The binder covered a tyrosine-rich surface of a bacterial SH3 domain-containing protein, made up of a strand near the C-terminus, the short tail after it and neighbouring loops. Nothing here comes from a binding experiment, as the structures and outcomes were all computed.

Target sequence: MIFAVSLFAFGGSASAATFTPKAEPDVSILASGGTVGIYGANMRSCSKVSCSTITTFSSGKTITGTWVTGEYVQGHYTNSDKWLKVTYAGATGFVSVTTLSYYYGL

Starting minibinder, 65 residues: QTEEIFVELDDQIVYYRLTKDGGRPRYFFKRRTPNGWEFRFLKDKREARRLARELKRRARAKAAA

The predicted pose of the binder on its target:
Amino acid sequence: MIFAVSLFAFGGSASAATFTPKAEPDVSILASGGTVGIYGANMRSCSKVSCSTITTFSSGKTITGTWVTGEYVQGHYTNSDKWLKVTYAGATGFVSVTTLSYYYGL
Amino acid sequence: QTEEIFVELDDQIVYYRLTKDGGRPRYFFKRRTPNGWEFRFLKDKREARRLARELKRRARAKAAA
């Protein structure tokens, strides 16, 4: 029983309850992400420009995660309220889509 | 904000938008995939025109086959 899943707030697949261990469908993993543009990108503690910066990604870096809606930002590539929620080096943070020169899954 | 399309071929679109504040065009390629839309920023009008011509050439060759 795939999660299908996810909409039901389960939460973490980590404890997983009950189901099946089949390799996760490729349609749901790595489905979202992008490449950091020439200006770099901040990974912030929340999806607003006022949130503190956890770390910074250099131009050309590829990152993956899930899209969420947050503060609307007018950026160099696009203007948008979409942010990529990323887990990196054990921390979870948010990167505005407006810092990406390429992105997918949106 | 209004999009202006250079070419739309199947599920691939080259287009630009004007920002409401500056009128400065921003150029894009987008493609529909089973997983949603994929977007790539294009550096300038020249790159967008080049890509649009290439897509049109491919469409003509495909139709002729």
């Amino acid at each position: 029983m795939i999660f299908a899943v996810s909409l039901f707030a389960f939460g973490g697949s980590a404890s997983a309850a009950t189901f099946t261990p089949k390799a996760e469908p490729d349609v749901s993993i790595l489905a979202s992400g992008g490449t950091v543009g020439i200006y770099g990108a901040n990974m912030r503690s929340c999806s607003k420009v006022s949130c503190s910066t956890i770390t910074t990604f250099s131009s050309g870096k590829t990152i993956t995660g899930t899209w969420v809606t947050g503060e609307y930002v007018q950026g160099h590539y696009t203007n948008s309220d979409k942010w990529l929620k990323v887990t990196y080096a054990g921390a979870t943070g948010f990167v505005s889509v407006t810092t990406l020169s390429y992105y997918y899954g949106l | 904000q209004t999009e202006e399309i250079f070419v739309e071929l199947d599920d691939q679109i080259v287009y630009y938008r004007l920002t409401k504040d500056g009128g400065r065009p921003r150029y894009f390629f987008k493609r529909r995939t089973p997983n949603g839309w994929e977007f790539r920023f294009l550096k300038d009008k020249r790159e967008a025109r080049r890509l649009a011509r290439e897509l049109k050439r491919r469409a003509r060759a495909k139709a002729a086959a």

The binder's fourth strand paired with the target through backbone hydrogen bonds, Trp37 with target Gly105 and Leu106, Phe39 with Tyr103, and Phe41 with Ser101. Binder Glu38 and Arg40 lay against target Tyr102, while Phe28 and Phe41 met target Tyr77. Each trial was made on the best design so far, the baseline, and compared with it.

Trial 1 combined Lys20 to Arg with Phe39 to Asn and gave a poorer predicted binder. Lys20 had sat in a loop without lasting target contact, whereas Phe39 had rested against target Tyr103. The variant could not be placed reliably, so its new contacts were unknown.

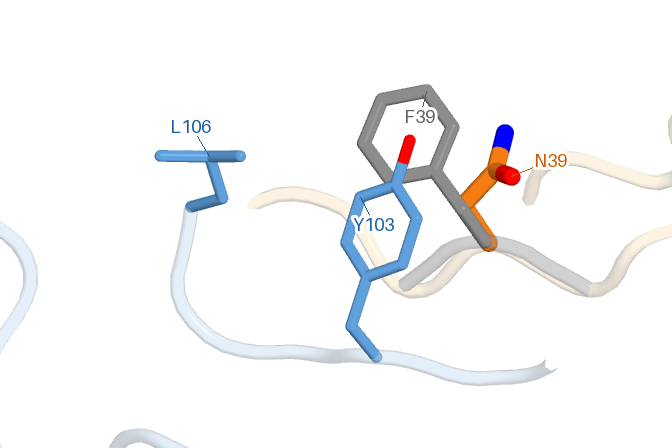
Phe39 to Asn, overlaid on the baseline pose near target Tyr103 and Leu106, with the old side chain gray, the new one orange and target residues blue. Here and below, any dashes link polar atoms that lie close in one sampled model; some don't hold up in repeat predictions, and the text doesn't count them.

Trial 2 took Lys20 to Arg alone, and this was expected to hurt. The swap kept the charge and lay off the interface, so the contacts offered no explanation, and the pose was again uncertain. It did mean that trial 1 could not be blamed simply on Asn39.

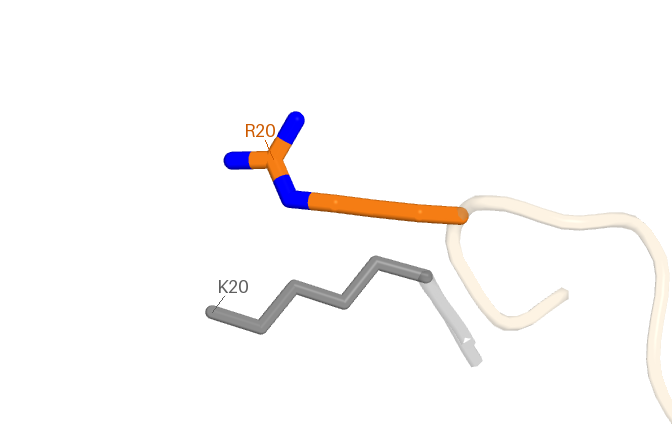
Lys20 to Arg, with no target residue near enough to draw.

In trial 3, Pro34 to Gly was predicted to destabilize the complex. The proline had no persistent partner on the target, and the variant's position was unresolved. Glycine may have loosened the loop leading into the pairing strand.

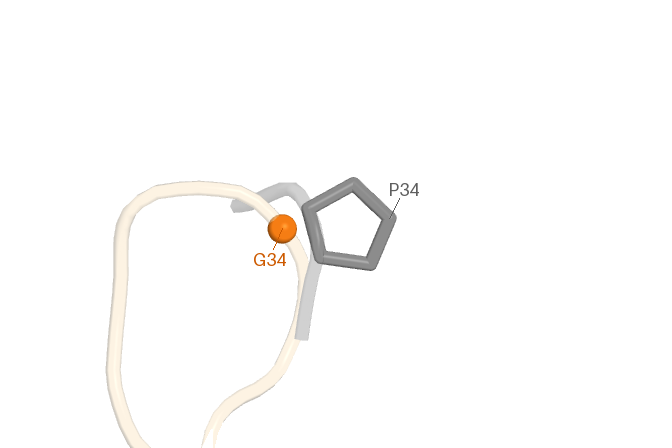
Pro34 to Gly, with no target residue within drawing range.

Trial 4, Glu38 to Leu with Phe39 to Glu, was predicted to be severely damaging. Glu38 had hydrogen-bonded to target Tyr102 and leaned on both it and Tyr104. No dependable pose emerged, but leucine cannot make that bond, and a carboxylate at 39 seemed a poor cover for the ring of target Tyr103. Either could have mattered.

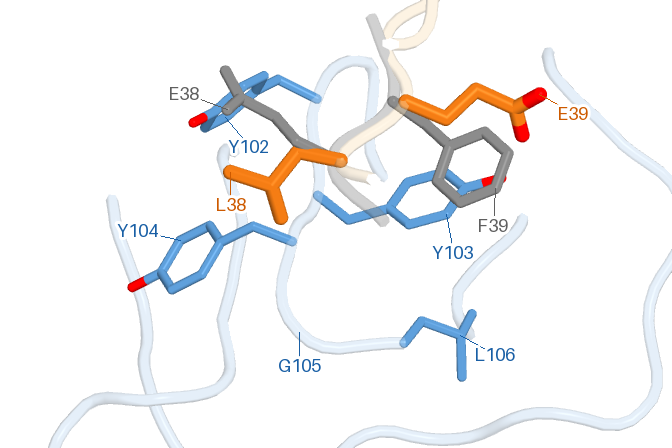
Glu38 to Leu and Phe39 to Glu beside target Tyr102 through Leu106.

Arg26 to Phe and Asn35 to Phe, in trial 5, made a much poorer predicted binder. From the third strand, Arg26 had touched target His76 and hydrogen-bonded to Asn79 and the Gly75 backbone, while loop residue Asn35 had bonded to the backbone of target Ala31. Phenyl rings can replace none of those bonds, a plausible cause, although the variant's placement was doubtful.

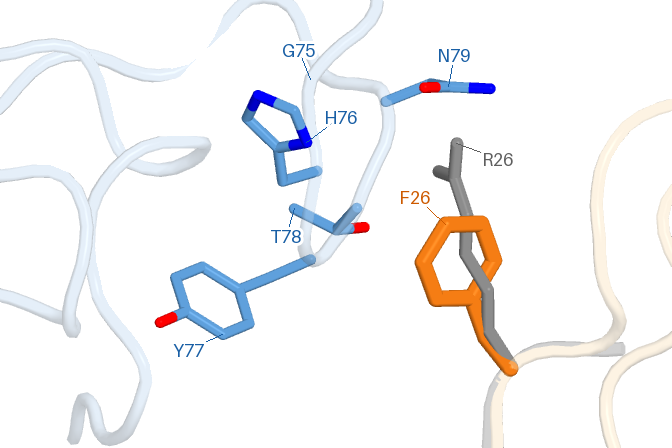
Arg26 to Phe beside target Gly75 through Asn79.

Trial 6 paired Phe39 to Asn with Arg40 to Ile and was expected to hurt badly. The original side chains had lain against target Tyr103 and Tyr102, respectively. Shortening both may have weakened the packing on both faces of the paired strands, though there was no trustworthy pose to check.

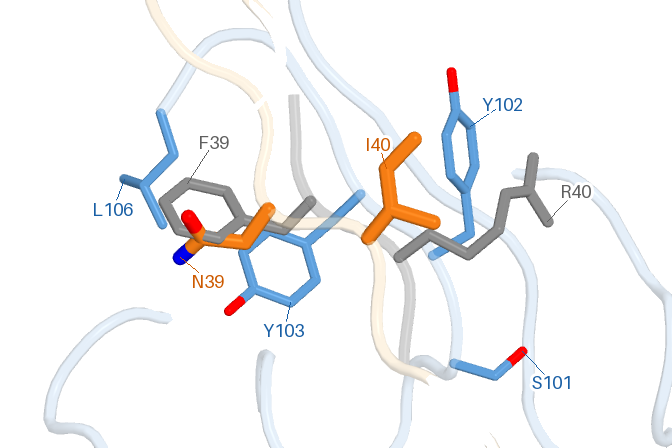
Phe39 to Asn and Arg40 to Ile near target Ser101, Tyr102 and Tyr103.

Trial 7 changed only Glu38 to Gln and was far inferior by the score. The binder no longer had a well-defined position. Glutamine is nearly the same size as glutamate, which suggested that the negative charge, or the carboxylate's strength as a hydrogen-bond acceptor for target Tyr102, was what counted.

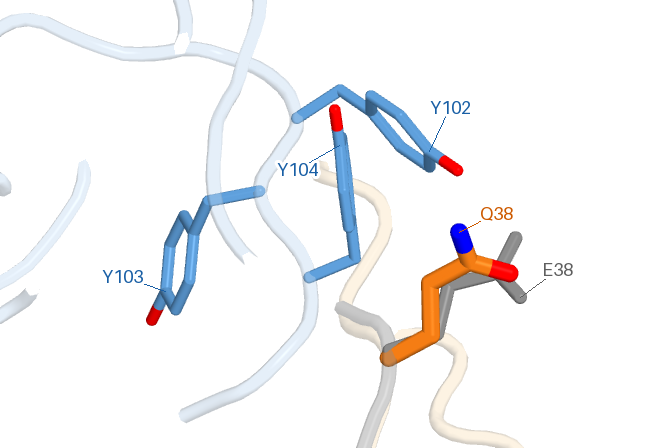
Glu38 to Gln with target Tyr102, Tyr103 and Tyr104.

In trial 8, Phe39 to Trp was predicted to destabilize the complex greatly. Its new contacts could not be read with confidence. The larger indole was perhaps too bulky to lie against target Tyr103 while the backbones stayed paired.

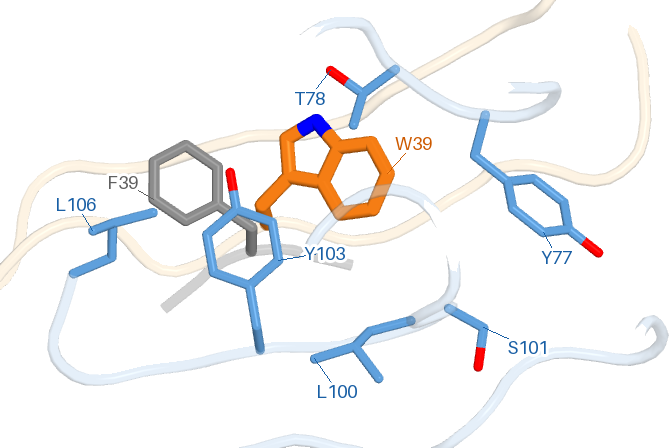
Phe39 to Trp among target residues including Tyr77, Ser101, Tyr103 and Leu106.

Trial 9 combined Phe39 to Met with Phe41 to Leu and gave a much better predicted binder. Like the rings before them, Met39 met target Tyr103 and Leu41 met Tyr77 and Ser101, with the backbone bonds intact. The binder shifted, however, and Arg17 on its second strand gained a hydrogen bond to the backbone of target Gly75 and contacts with Tyr77 and Thr78. Slimmer side chains may have let it settle toward that loop, though neither swap could be credited alone. Both entered the new baseline.

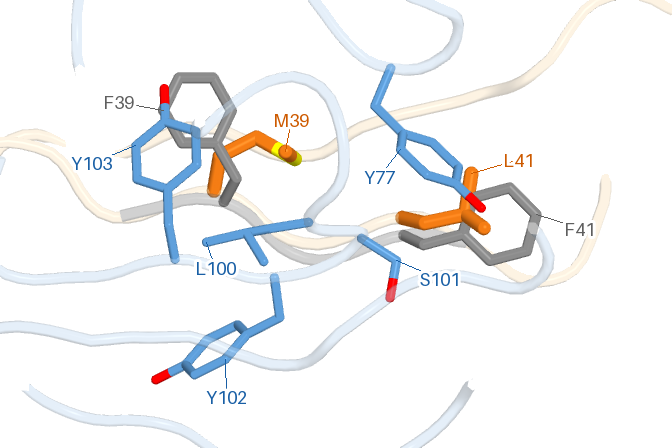
Phe39 to Met and Phe41 to Leu near target Tyr77, Ser101 and Tyr103, with the old binder overlaid on the new pose.

Trial 10, Arg26 to Leu, was predicted to be advantageous. In the shifted pose, Arg26 had been touching and hydrogen-bonding to target Tyr39, and Leu26 instead sat against target Tyr77. With Arg17 now supplying a polar contact to that loop, a hydrophobic neighbour for the ring was probably more useful. Leu26 was carried forward.

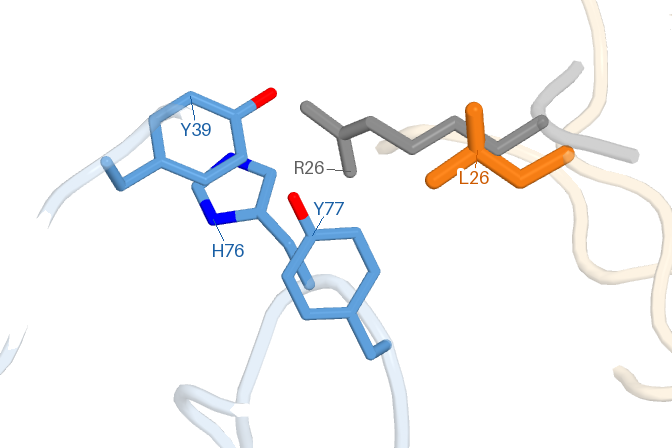
Arg26 to Leu with target Tyr39, His76 and Tyr77.

Phe28 to Tyr, in trial 11, was expected to hurt considerably. This third-strand residue kept its contact with target Tyr77 and added a hydrogen bond to that residue's backbone, but binder Arg17 lost its own contact with Tyr77. The hydroxyl apparently disturbed more than its new bond repaid.

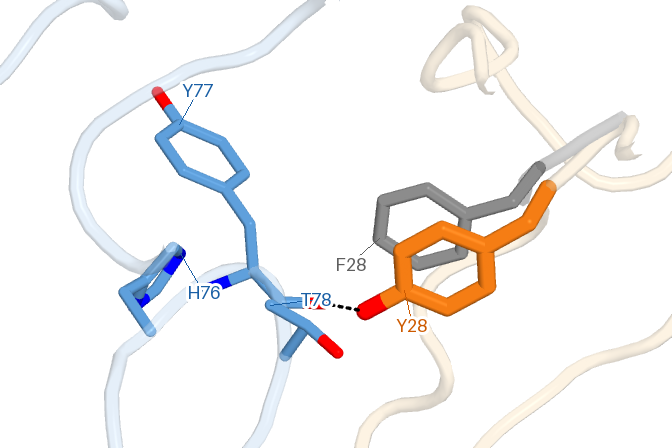
Phe28 to Tyr beside target His76, Tyr77 and Thr78.

Trial 12 brought Phe29 to Met together with Glu38 to Leu, and the pair was predicted to be highly damaging. Position 29 had no regular target contact before or after. Leu38 still lay against target Tyr102 and Tyr104, and binder Met39 gained a contact with Ser101, but the hydrogen bond to Tyr102 was gone. That fitted a need for the carboxylate, as in trial 7, although Met29 might have contributed.

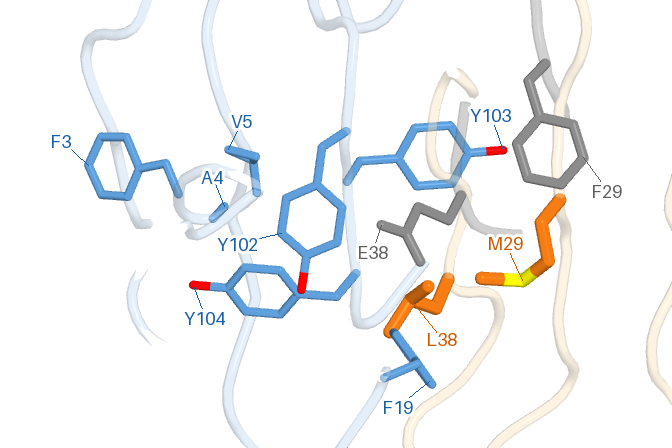
Glu38 to Leu and Phe29 to Met, with target residues including Phe3, Phe19, Tyr102 and Tyr104.

In trial 13, Phe28 to Tyr with Phe29 to Trp scored far below the baseline. Tyr28 again bonded to the backbone of target Tyr77 but no longer nestled against the residue, and Trp29 found no steady partner. The binder moved, and Arg17 lost its hydrogen bonds to target Gly75 and Asn79 along with its Tyr77 contact. Both Tyr28 variants had thus disrupted Arg17, a likely shared cause.

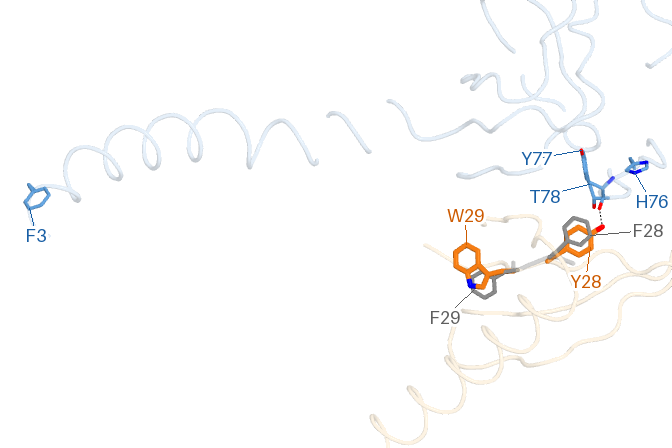
Phe28 to Tyr and Phe29 to Trp with target Phe3, His76, Tyr77 and Thr78.

Trial 14, Phe28 to Val with Arg40 to Leu, was predicted to destabilize the complex markedly. The pose changed, with Leu40 keeping target Tyr102 and adding target Phe19, while Val28 fell short of Tyr77. Losing that aromatic contact was a reasonable explanation, but the two swaps were not separated.

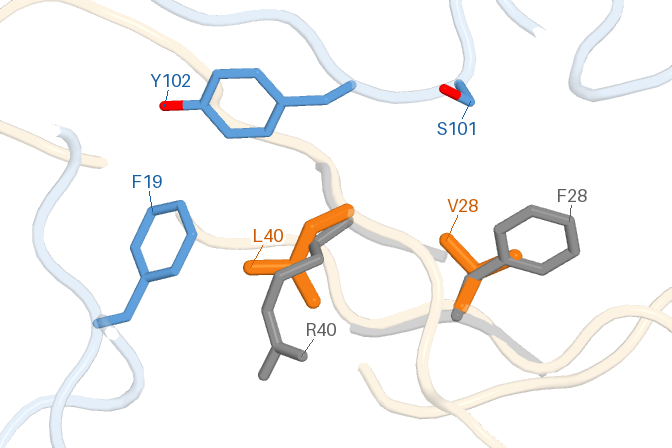
Arg40 to Leu and Phe28 to Val with target Phe19, Ser101 and Tyr102.

Leu41 to His, in trial 15, yielded a poorer predicted binder. In this baseline Leu41 touched only target Ser101. His41 kept that contact and the backbone bond and also reached target Tyr77, while binder Leu26 picked up target His76. These gains did not explain the result, though partly burying a polar ring may have carried a cost.

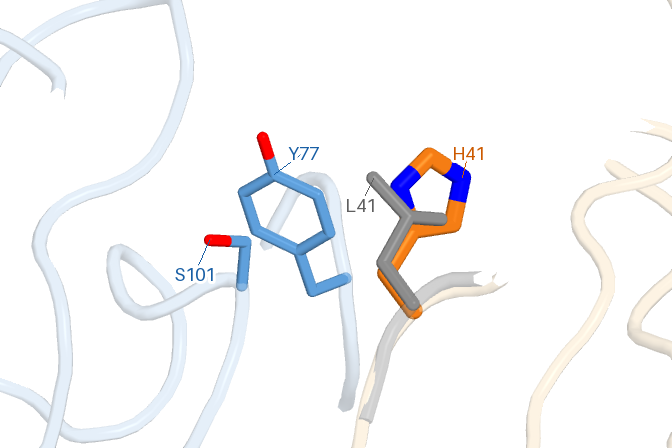
Leu41 to His with target Tyr77 and Ser101.

In trial 16, Arg31 to Thr was predicted to be tolerated, with essentially no change. Neither side chain engaged the target consistently from this third-strand position, and the baseline kept its arginine.

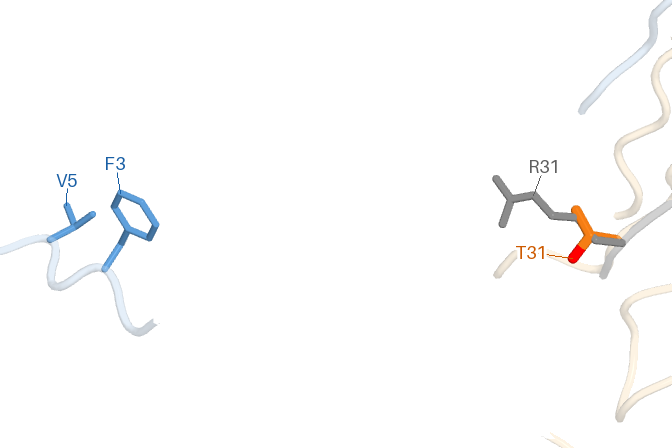
Arg31 to Thr with target Phe3 and Val5.

The best design overall was that of trial 10, carrying Arg26 to Leu, Phe39 to Met and Phe41 to Leu. It was a far better predicted binder than the start, with a confidently modelled interface.

Final sequence: QTEEIFVELDDQIVYYRLTKDGGRPLYFFKRRTPNGWEMRLLKDKREARRLARELKRRARAKAAA

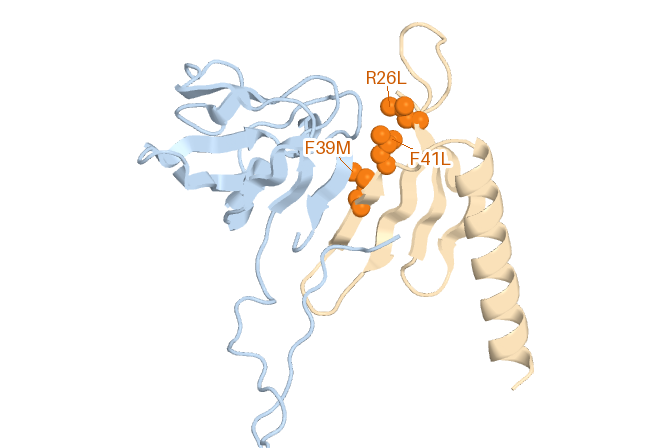
The final complex, with the target pale blue, the binder pale orange and the side chains that differ from the start as orange spheres.

The predictions favored a binder that paired its backbone at positions 37, 39 and 41 with the target's terminal strand and tail. Along that strand they preferred glutamate at 38, bonded to target Tyr102, and the medium-sized, nonaromatic hydrophobic pair Met39 and Leu41. Trp37 against target Leu106, Arg40 against Tyr102 and Asn35 bonded to Ala31 also belonged to the interface, though none was varied alone.

Around target Tyr77, they favored leucine at 26, phenylalanine at 28 and room for Arg17, which in the final model hydrogen-bonded to target Asn79 and the backbones of Gly75 and His76. At the interface they disfavored removing the carboxylate at 38, tryptophan at 39, histidine at 41 and a hydroxyl on the ring at 28. Away from it, they favored leaving the binder's loop residues Lys20 and Pro34 as they were.